Researcher: The target is a DUF465 domain-containing protein from Methylobacterium, possibly just one domain of it: MITPVNETPLEGATRHIVEAERRWDRQIDLVAKLAGNEAARAAAEEKLLEIRTTLRLARVKQALLRALGD

The starting nanobody, numbered sequentially along its chain, is: QVQLQESGGGLVQPGGSLRLSCAASGSTFRIVEMGWYRQAPGKQRELVAAIISPIGPTYADSVKGRFTISRDNAKNTVYLQMNSLKPEDTAVYYCTAEFRSDWTLYWGQGTQVTVSS

Predicted starting complex, target first:
């Protein structure tokens, strides 16, 4: 996704969350497709946990930016 | 507003069993994780067990082999089967849920589990 020129910090944080949610959905599908390949599935699950961590942190950042902008 | 309702706590002798239940209500949003934390007096709150779809259950080392977490997705309910209970399991047990809509961990009010002879 191309970053808009006039994007506010809050808009950027929201875009980051949307992009990470799309990665989450794709990663969920990948884990499902790897049933029966234990090593590859374990690696895909580790990536899923990384995306979840990214999402939790991104939501905290977004909440902080909302509070500051008001 | 999301609400988590715990039940099943109580007083039990060492070696006994309890089953905790927690139903999530007030939202139809997809749940990413459900789990249980506990806090004993004077101690920090600690993870006991959690289910993250599709990864499945994880457990704190102190409860592995004794506790089993399970989830009924149709009821948005999580269960914690606690077997071979010890005095050190005495704590307030909190249900948690994390929703895809806001990636925020919600907490129940807690249910007391007391293991004493």
């Amino acid at each position: 996704m191309i970053t808009p020129v006039n994007e506010t910090p809050l808009e950027g944080a929201t875009r980051h969350i949307v992009e990470a949610e799309r990665r989450w959905d794709r990663q969920i599908d990948l884990v499902a497709k790897l049933a029966g390949n234990e090593a590859a599935r374990a690696a895909a699950e580790e990536k899923l946990l990384e995306i979840r961590t990214t999402l939790r942190l991104a939501r905290v950042k977004q909440a902080l930016l909302r509070a500051l902008g008001d | 507003q999301v609400q988590l309702q715990e039940s099943g706590g109580g007083l039990v002798q060492p070696g006994g069993s309890l089953r905790l239940s927690c139903a999530a209500s007030g939202s139809t949003f997809r749940i990413v994780e459900m789990g249980w934390y506990r806090q004993a007096p004077g101690k920090q709150r600690e993870l006991v067990a959690a289910i993250i779809s599709p990864i499945g259950p994880t457990y704190a080392d102190s409860v592995k082999g004794r506790f089993t977490i399970s989830r009924d997705n149709a009821k948005n309910t999580v269960y914690l089967q606690m077997n071979s209970l010890k005095p050190e399991d005495t704590a307030v047990y909190y249900c948690t849920a994390e929703f895809r809509s806001d990636w925020t961990l919600y907490w129940g009010q807690g249910t007391q589990v007391t293991v004493s002879s």

Modeller: All structures and mutation effects here are inferred from predictions, not measured.

Researcher: Is V32A with P54E and I55M a neutral change for binding?

Modeller: No, it is predicted to be highly detrimental. In the starting binder, V32 in CDR1 rests against target W24. In CDR2, P54 sits against target I28, V31 and L48, and I55 against target E45, L48 and L49. The variant cannot be placed reliably. Shrinking one side chain and putting a charge on this largely nonpolar patch may spoil the fit, but no single mutation can be blamed.

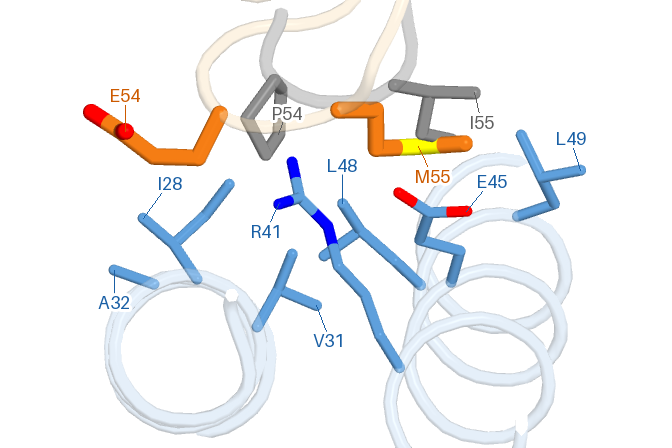
Binder I55M and P54E near target I28, V31, E45, L48 and L49, with old side chains gray, new ones orange and target residues blue. Only one of the repeated predictions is pictured each time, with dashes for its possible hydrogen bonds; the text counts only contacts that most of the models share.

Researcher: How does T104V alter the interaction?

Modeller: It leaves predicted binding about the same. Neither threonine nor valine at this CDR3 position makes lasting contact with the target, so swapping a hydroxyl for a methyl has little to act on. T104 stays.

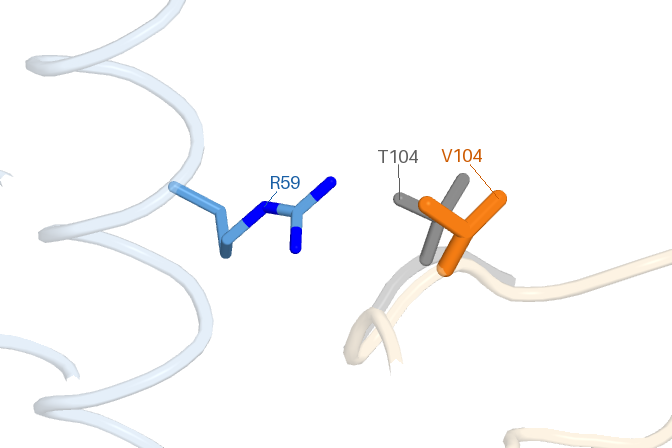
Binder T104V with target R59.

Researcher: Before I order D102E with W103M, does the pair hurt binding?

Modeller: Yes, predicted binding suffers badly. Binder D102 only grazes target R59, but W103 lies against target E21, W24, R52, L55 and R59 and hydrogen-bonds to E21. No dependable binding mode emerges for the variant. Methionine lacks both the broad ring and its NH donor, making W103M the likelier cause, though it isn't tested alone.

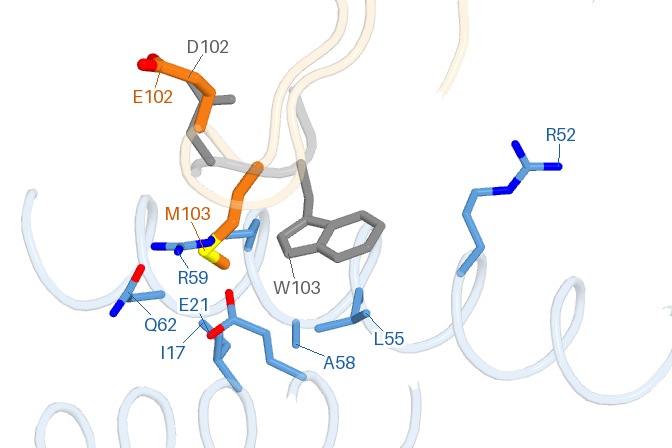
Binder W103M and D102E laid onto the earlier pose, near target E21, R52, L55 and R59.

Researcher: Is E33Q neutral?

Modeller: Yes, it is predicted to be roughly neutral. Binder E33 in CDR1 forms salt bridges with target R52 and R56, while glutamine keeps a hydrogen bond to R52. The charge seems dispensable here, perhaps because binder E98 also pairs with those arginines. The parent sequence keeps E33.

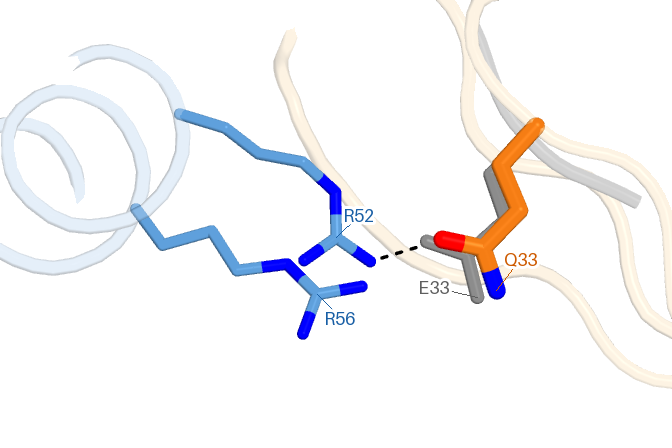
Binder E33Q with target R52 and R56.

Researcher: What do W103L and L105G together do to the interaction?

Modeller: The predicted interaction is greatly diminished, and the binder's placement becomes uncertain. Leucine is hydrophobic, but cannot match tryptophan's area or hydrogen-bond to target E21. Binder L105 only brushes target R56, although glycine there could also loosen CDR3. The two effects can't be separated.

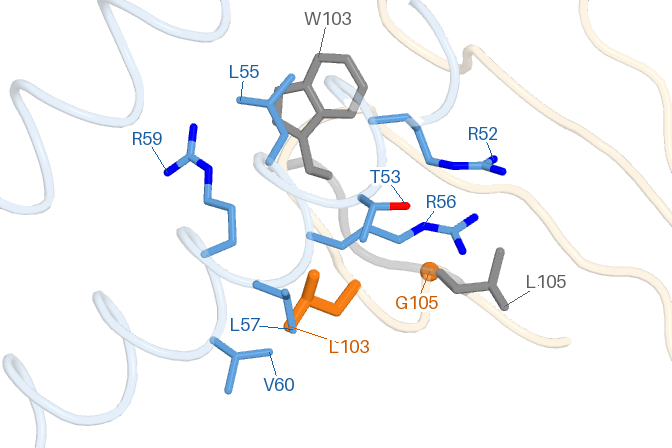
Binder W103L and L105G laid onto the earlier pose, near target R52, L55, R56 and R59.

Researcher: Would S101G hurt binding?

Modeller: No, it is predicted to help, and this variant becomes the parent sequence. Binder S101 makes a backbone hydrogen bond to target R59, whereas glycine only skims target E21 and R59. The contacts don't explain the gain. Glycine allows backbone angles that other residues resist, which may let CDR3 settle more comfortably.

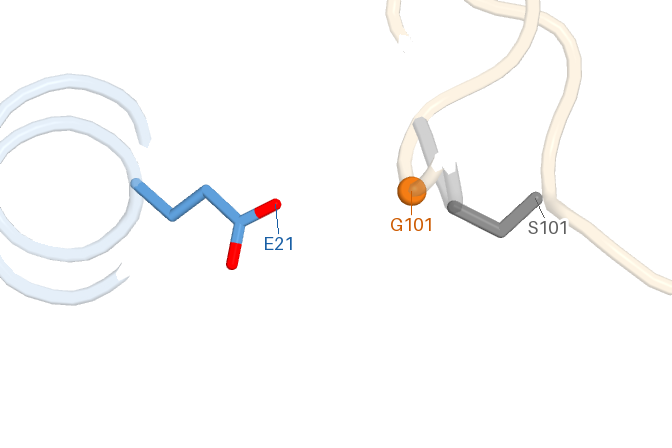
Binder S101G with target E21.

Researcher: Is the combination of I52V, I55T and R100D neutral?

Modeller: No, it is computed to be very detrimental, with no trustworthy placement. In the parent sequence, binder I52 lightly touches target L49 and R52, and I55 covers target E45, L48 and L49. Binder R100 lies along target E21 and forms a salt bridge with D25. Aspartate would face those acids with a like charge, while valine and threonine reduce the nonpolar surface of CDR2. Any of these could contribute.

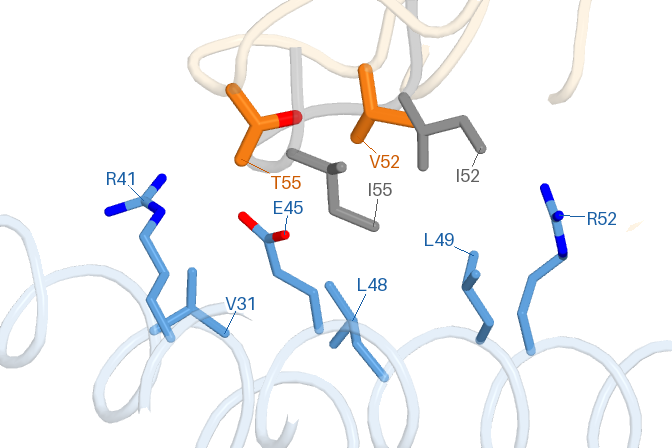
Binder I55T and I52V laid onto the earlier pose, near target E45, L48, L49 and R52.

Researcher: Tell me how P54S with G101R changes the interaction.

Modeller: It is predicted to weaken, so the parent sequence stays. Binder P54 nestles against target I28, V31 and L48, with a backbone hydrogen bond to R41; serine merely grazes I28 and R41. Binder R101 gains a salt bridge with target E21 and a backbone hydrogen bond to R59, but binder E98 loses its bridge to target R52. The new polar contacts apparently don't make up for the losses, which may include glycine's flexibility.

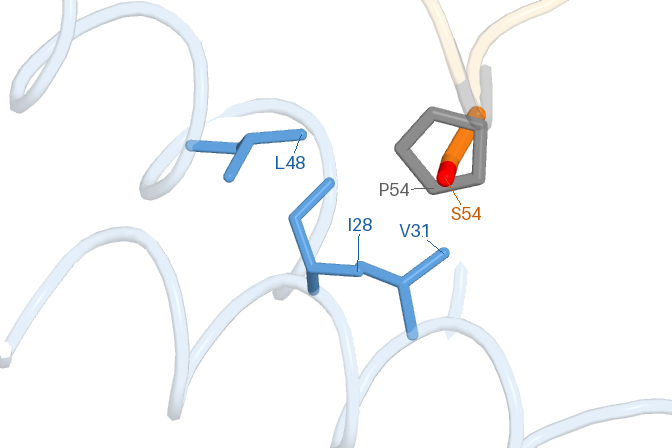
Binder P54S with target I28, V31 and L48.

Researcher: Before I order T104V on the G101 background, does it hurt?

Modeller: No, it is essentially neutral in the prediction. Binder position 104 still has no persistent target contact with either side chain, and threonine is retained.

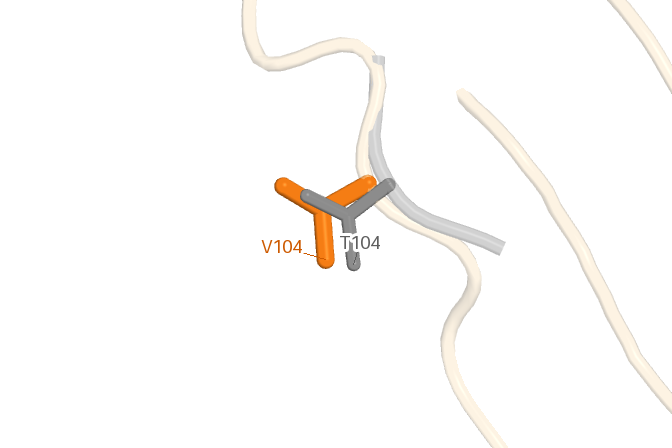
Binder T104V, with no target residue close enough to be drawn.

Researcher: Is R100K a neutral change?

Modeller: No, it is predicted to be detrimental. Lysine preserves the salt bridge with target D25 but loses arginine's contact along target E21. In this parent sequence, the broad, flat guanidinium group seems to offer something beyond charge. R100 stays.

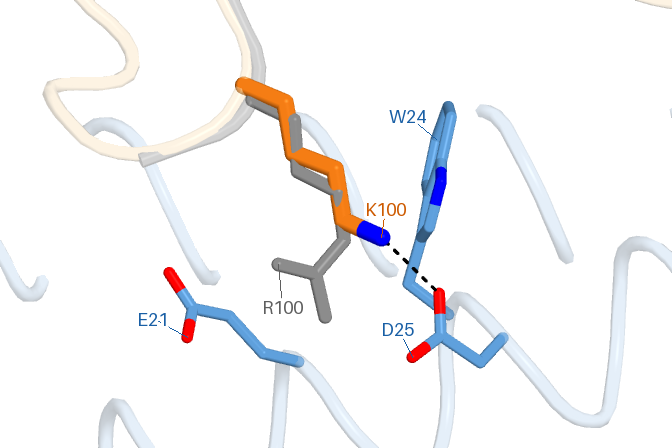
Binder R100K with target E21, W24 and D25.

Researcher: How do P54Q and W103Q together affect the interaction?

Modeller: The modelled interaction is sharply diminished, and no convincing complex forms. Polar amides replace both the proline against target I28, V31 and L48 and the tryptophan against target W24 and L55. Glutamine could in principle hydrogen-bond to target E21, but it probably covers these nonpolar surfaces poorly.

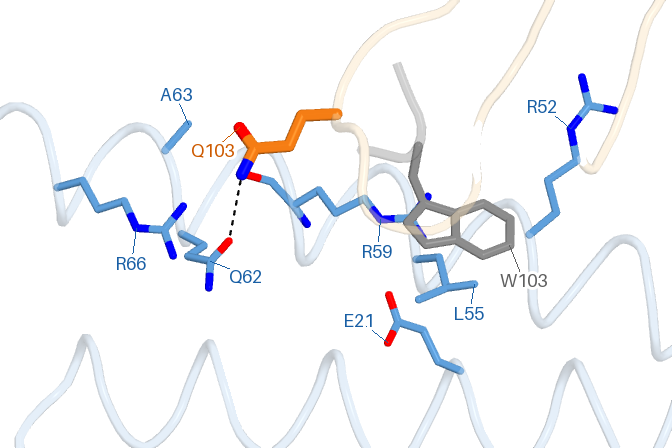
Binder W103Q near target E21, R52, L55 and R59.

Researcher: Does combining I55V, R100K and W103P hurt binding?

Modeller: Yes, predicted binding suffers heavily, and the binder finds no reliable position. Valine shortens the side chain against target L48 and L49, and R100K is already unfavorable alone on this background. Proline removes the indole that bonds to target E21 and constrains the CDR3 backbone. Their individual shares are unknown.

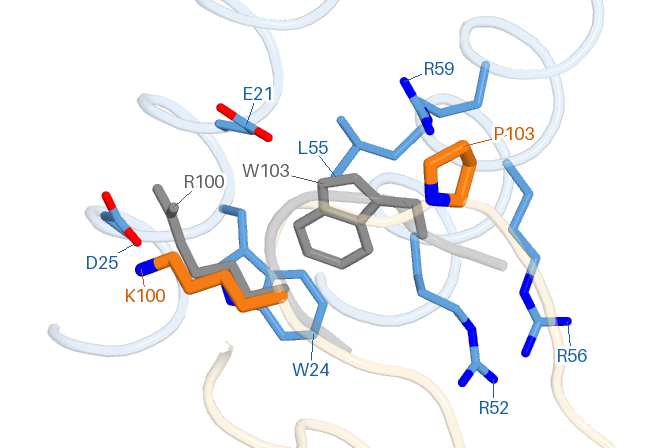
Binder W103P and R100K laid onto the earlier pose, near target E21, W24, D25, L55 and R59.

Researcher: Is F29S with E98W neutral?

Modeller: No, the pair is predicted to be beneficial, and both enter the parent sequence. Binder position 29 in CDR1 makes no regular target contact before or after. In CDR3, E98 gives up its salt bridges with target R52 and R56, but tryptophan still lies against both and also reaches target W24 and L55. Arginines can stack on aromatic rings, so they needn't be met with acids.

Elsewhere, binder R100 adds a salt bridge with target E21, T104 hydrogen-bonds to target R59, and L105 settles against target R56, while W103 loses its packing with target R52. The contacts point to E98W, though F29S could contribute indirectly.

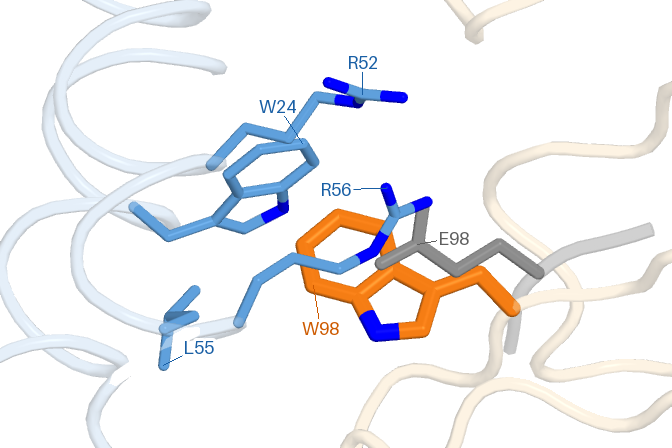
Binder E98W with target W24, R52, L55 and R56.

Researcher: What does S53T with P54D do to the interaction?

Modeller: It leaves the predicted interaction about unaltered, and neither mutation is kept. In this parent sequence, binder S53 skims target W24, I28 and L48, and P54 rests only on I28. Neither replacement holds a target contact. Binder I55, however, picks up target I28 and a backbone hydrogen bond to R41, which may compensate. So proline isn't indispensable on this background.

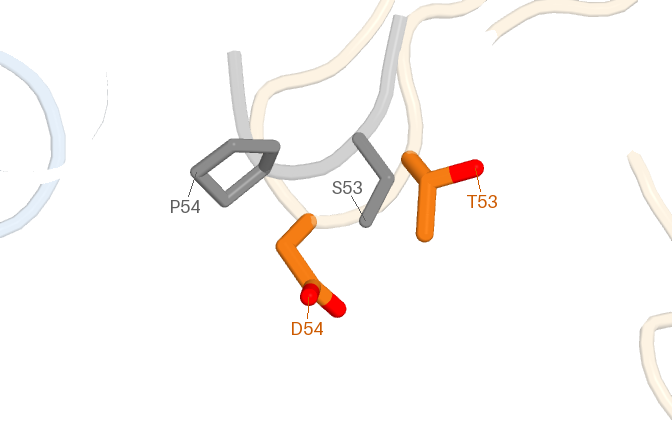
Binder P54D and S53T, with the old binder laid onto the new pose and no target residue close enough to be drawn.

Researcher: Before T58N goes on the order sheet, does it hurt binding?

Modeller: No, it is expected to be essentially neutral. This CDR2 position doesn't consistently meet the target with either small polar residue. T58 stays.

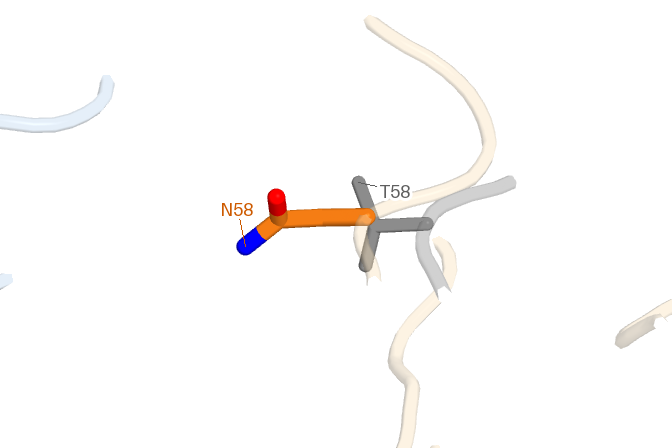
Binder T58N, with no target residue close enough to be drawn.

Researcher: Are R30P, R100K and T104V neutral together?

Modeller: No, they are predicted to be beneficial, and all three are carried forward. Binder position 30 has no stable target contact either way, though proline may stiffen CDR1. K100 keeps the salt bridge with target D25 but loses arginine's packing and bridge with E21. V104 trades threonine's hydrogen bond to target R59 for packing against it.

On earlier backgrounds, R100K alone is unfavorable and T104V neutral. Position 104 now reaches the target, so valine may matter more, or R30P may supply the gain. The contacts don't settle it.

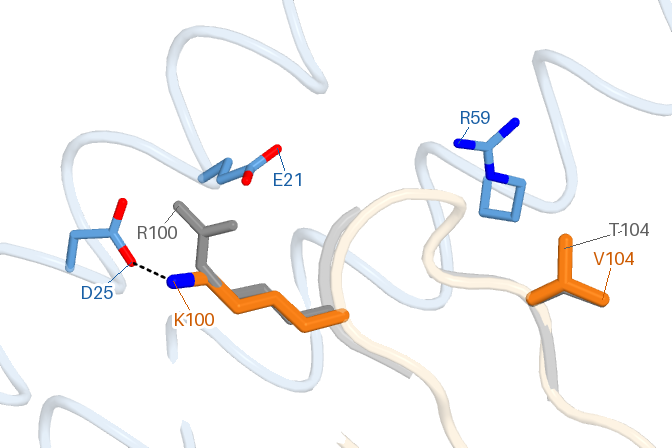
Binder R100K and T104V with target E21, D25 and R59.

Researcher: How do I52T, I55W and W103L together alter the interaction?

Modeller: The predicted interaction is far weaker, and the binder shifts on the target. Binder T52 keeps isoleucine's contact with target R52, adds W24 and hydrogen-bonds to R56. Binder W55 keeps target L48 and L49, but exchanges E45 for W24 and R52. Binder L103 touches target V18, abandoning tryptophan's site at E21, W24 and L55.

Binder Y37 and L47 now meet target V60 and R56 respectively, and W98 hydrogen-bonds to target E21. But binder E33 and W98 lose their hold on target R52, and P54 leaves target I28. These new contacts probably reflect a poorer alternative fit, and the parent sequence stays.

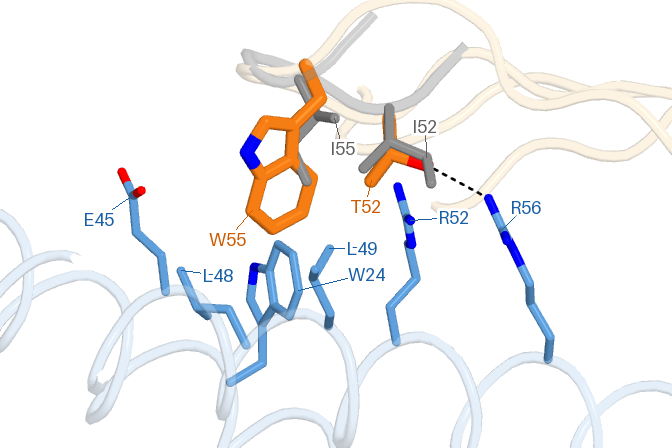
Binder I55W and I52T, with the old binder laid onto the new pose, near target W24, L48, L49, R52 and R56.

Researcher: Which design is best overall?

Modeller: The one carrying F29S, R30P, E98W, R100K, S101G and T104V. It is predicted to bind far better than the start, with moderate confidence in the interface: QVQLQESGGGLVQPGGSLRLSCAASGSTSPIVEMGWYRQAPGKQRELVAAIISPIGPTYADSVKGRFTISRDNAKNTVYLQMNSLKPEDTAVYYCTAWFKGDWVLYWGQGTQVTVSS

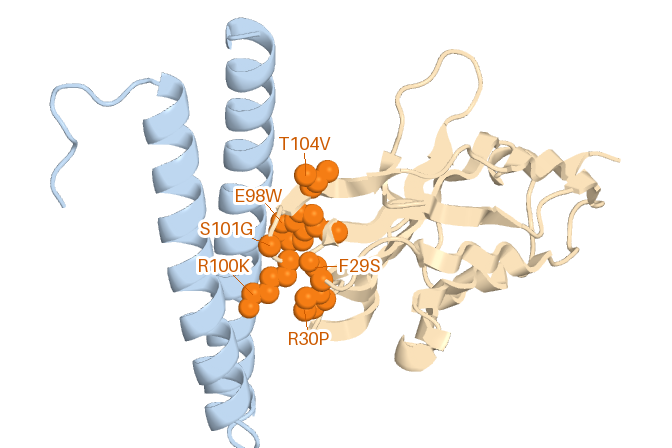
The final complex, with the target pale blue, the binder pale orange and side chains that differ from the start as orange spheres.

Researcher: What does this target want from a binder?

Modeller: The predictions favor broad aromatic and aliphatic coverage of its helices. In CDR3, binder W98 spans target W24, R52, L55 and R56, while W103 covers target W24 and L55 and hydrogen-bonds to E21. Glycine is favored at binder 101, with V104 and L105 lying against target R59 and R56. In the other loops, binder V32 meets target W24, I52 meets target R52, and P54 and I55 cover the patch formed by target I28, V31, L48 and L49.

For charge, the predictions favor a basic residue at binder 100 facing target D25, with the choice of arginine or lysine possibly depending on background. Binder E33 pairs with target R52 and R56, although glutamine is tolerated while E98 is present.

They argue against replacing binder W103 or I55: every variant doing so fares far worse, though always alongside other mutations. An acid at binder 100 also looks unwise, and an added salt bridge is no assurance of better predicted binding when packing is lost.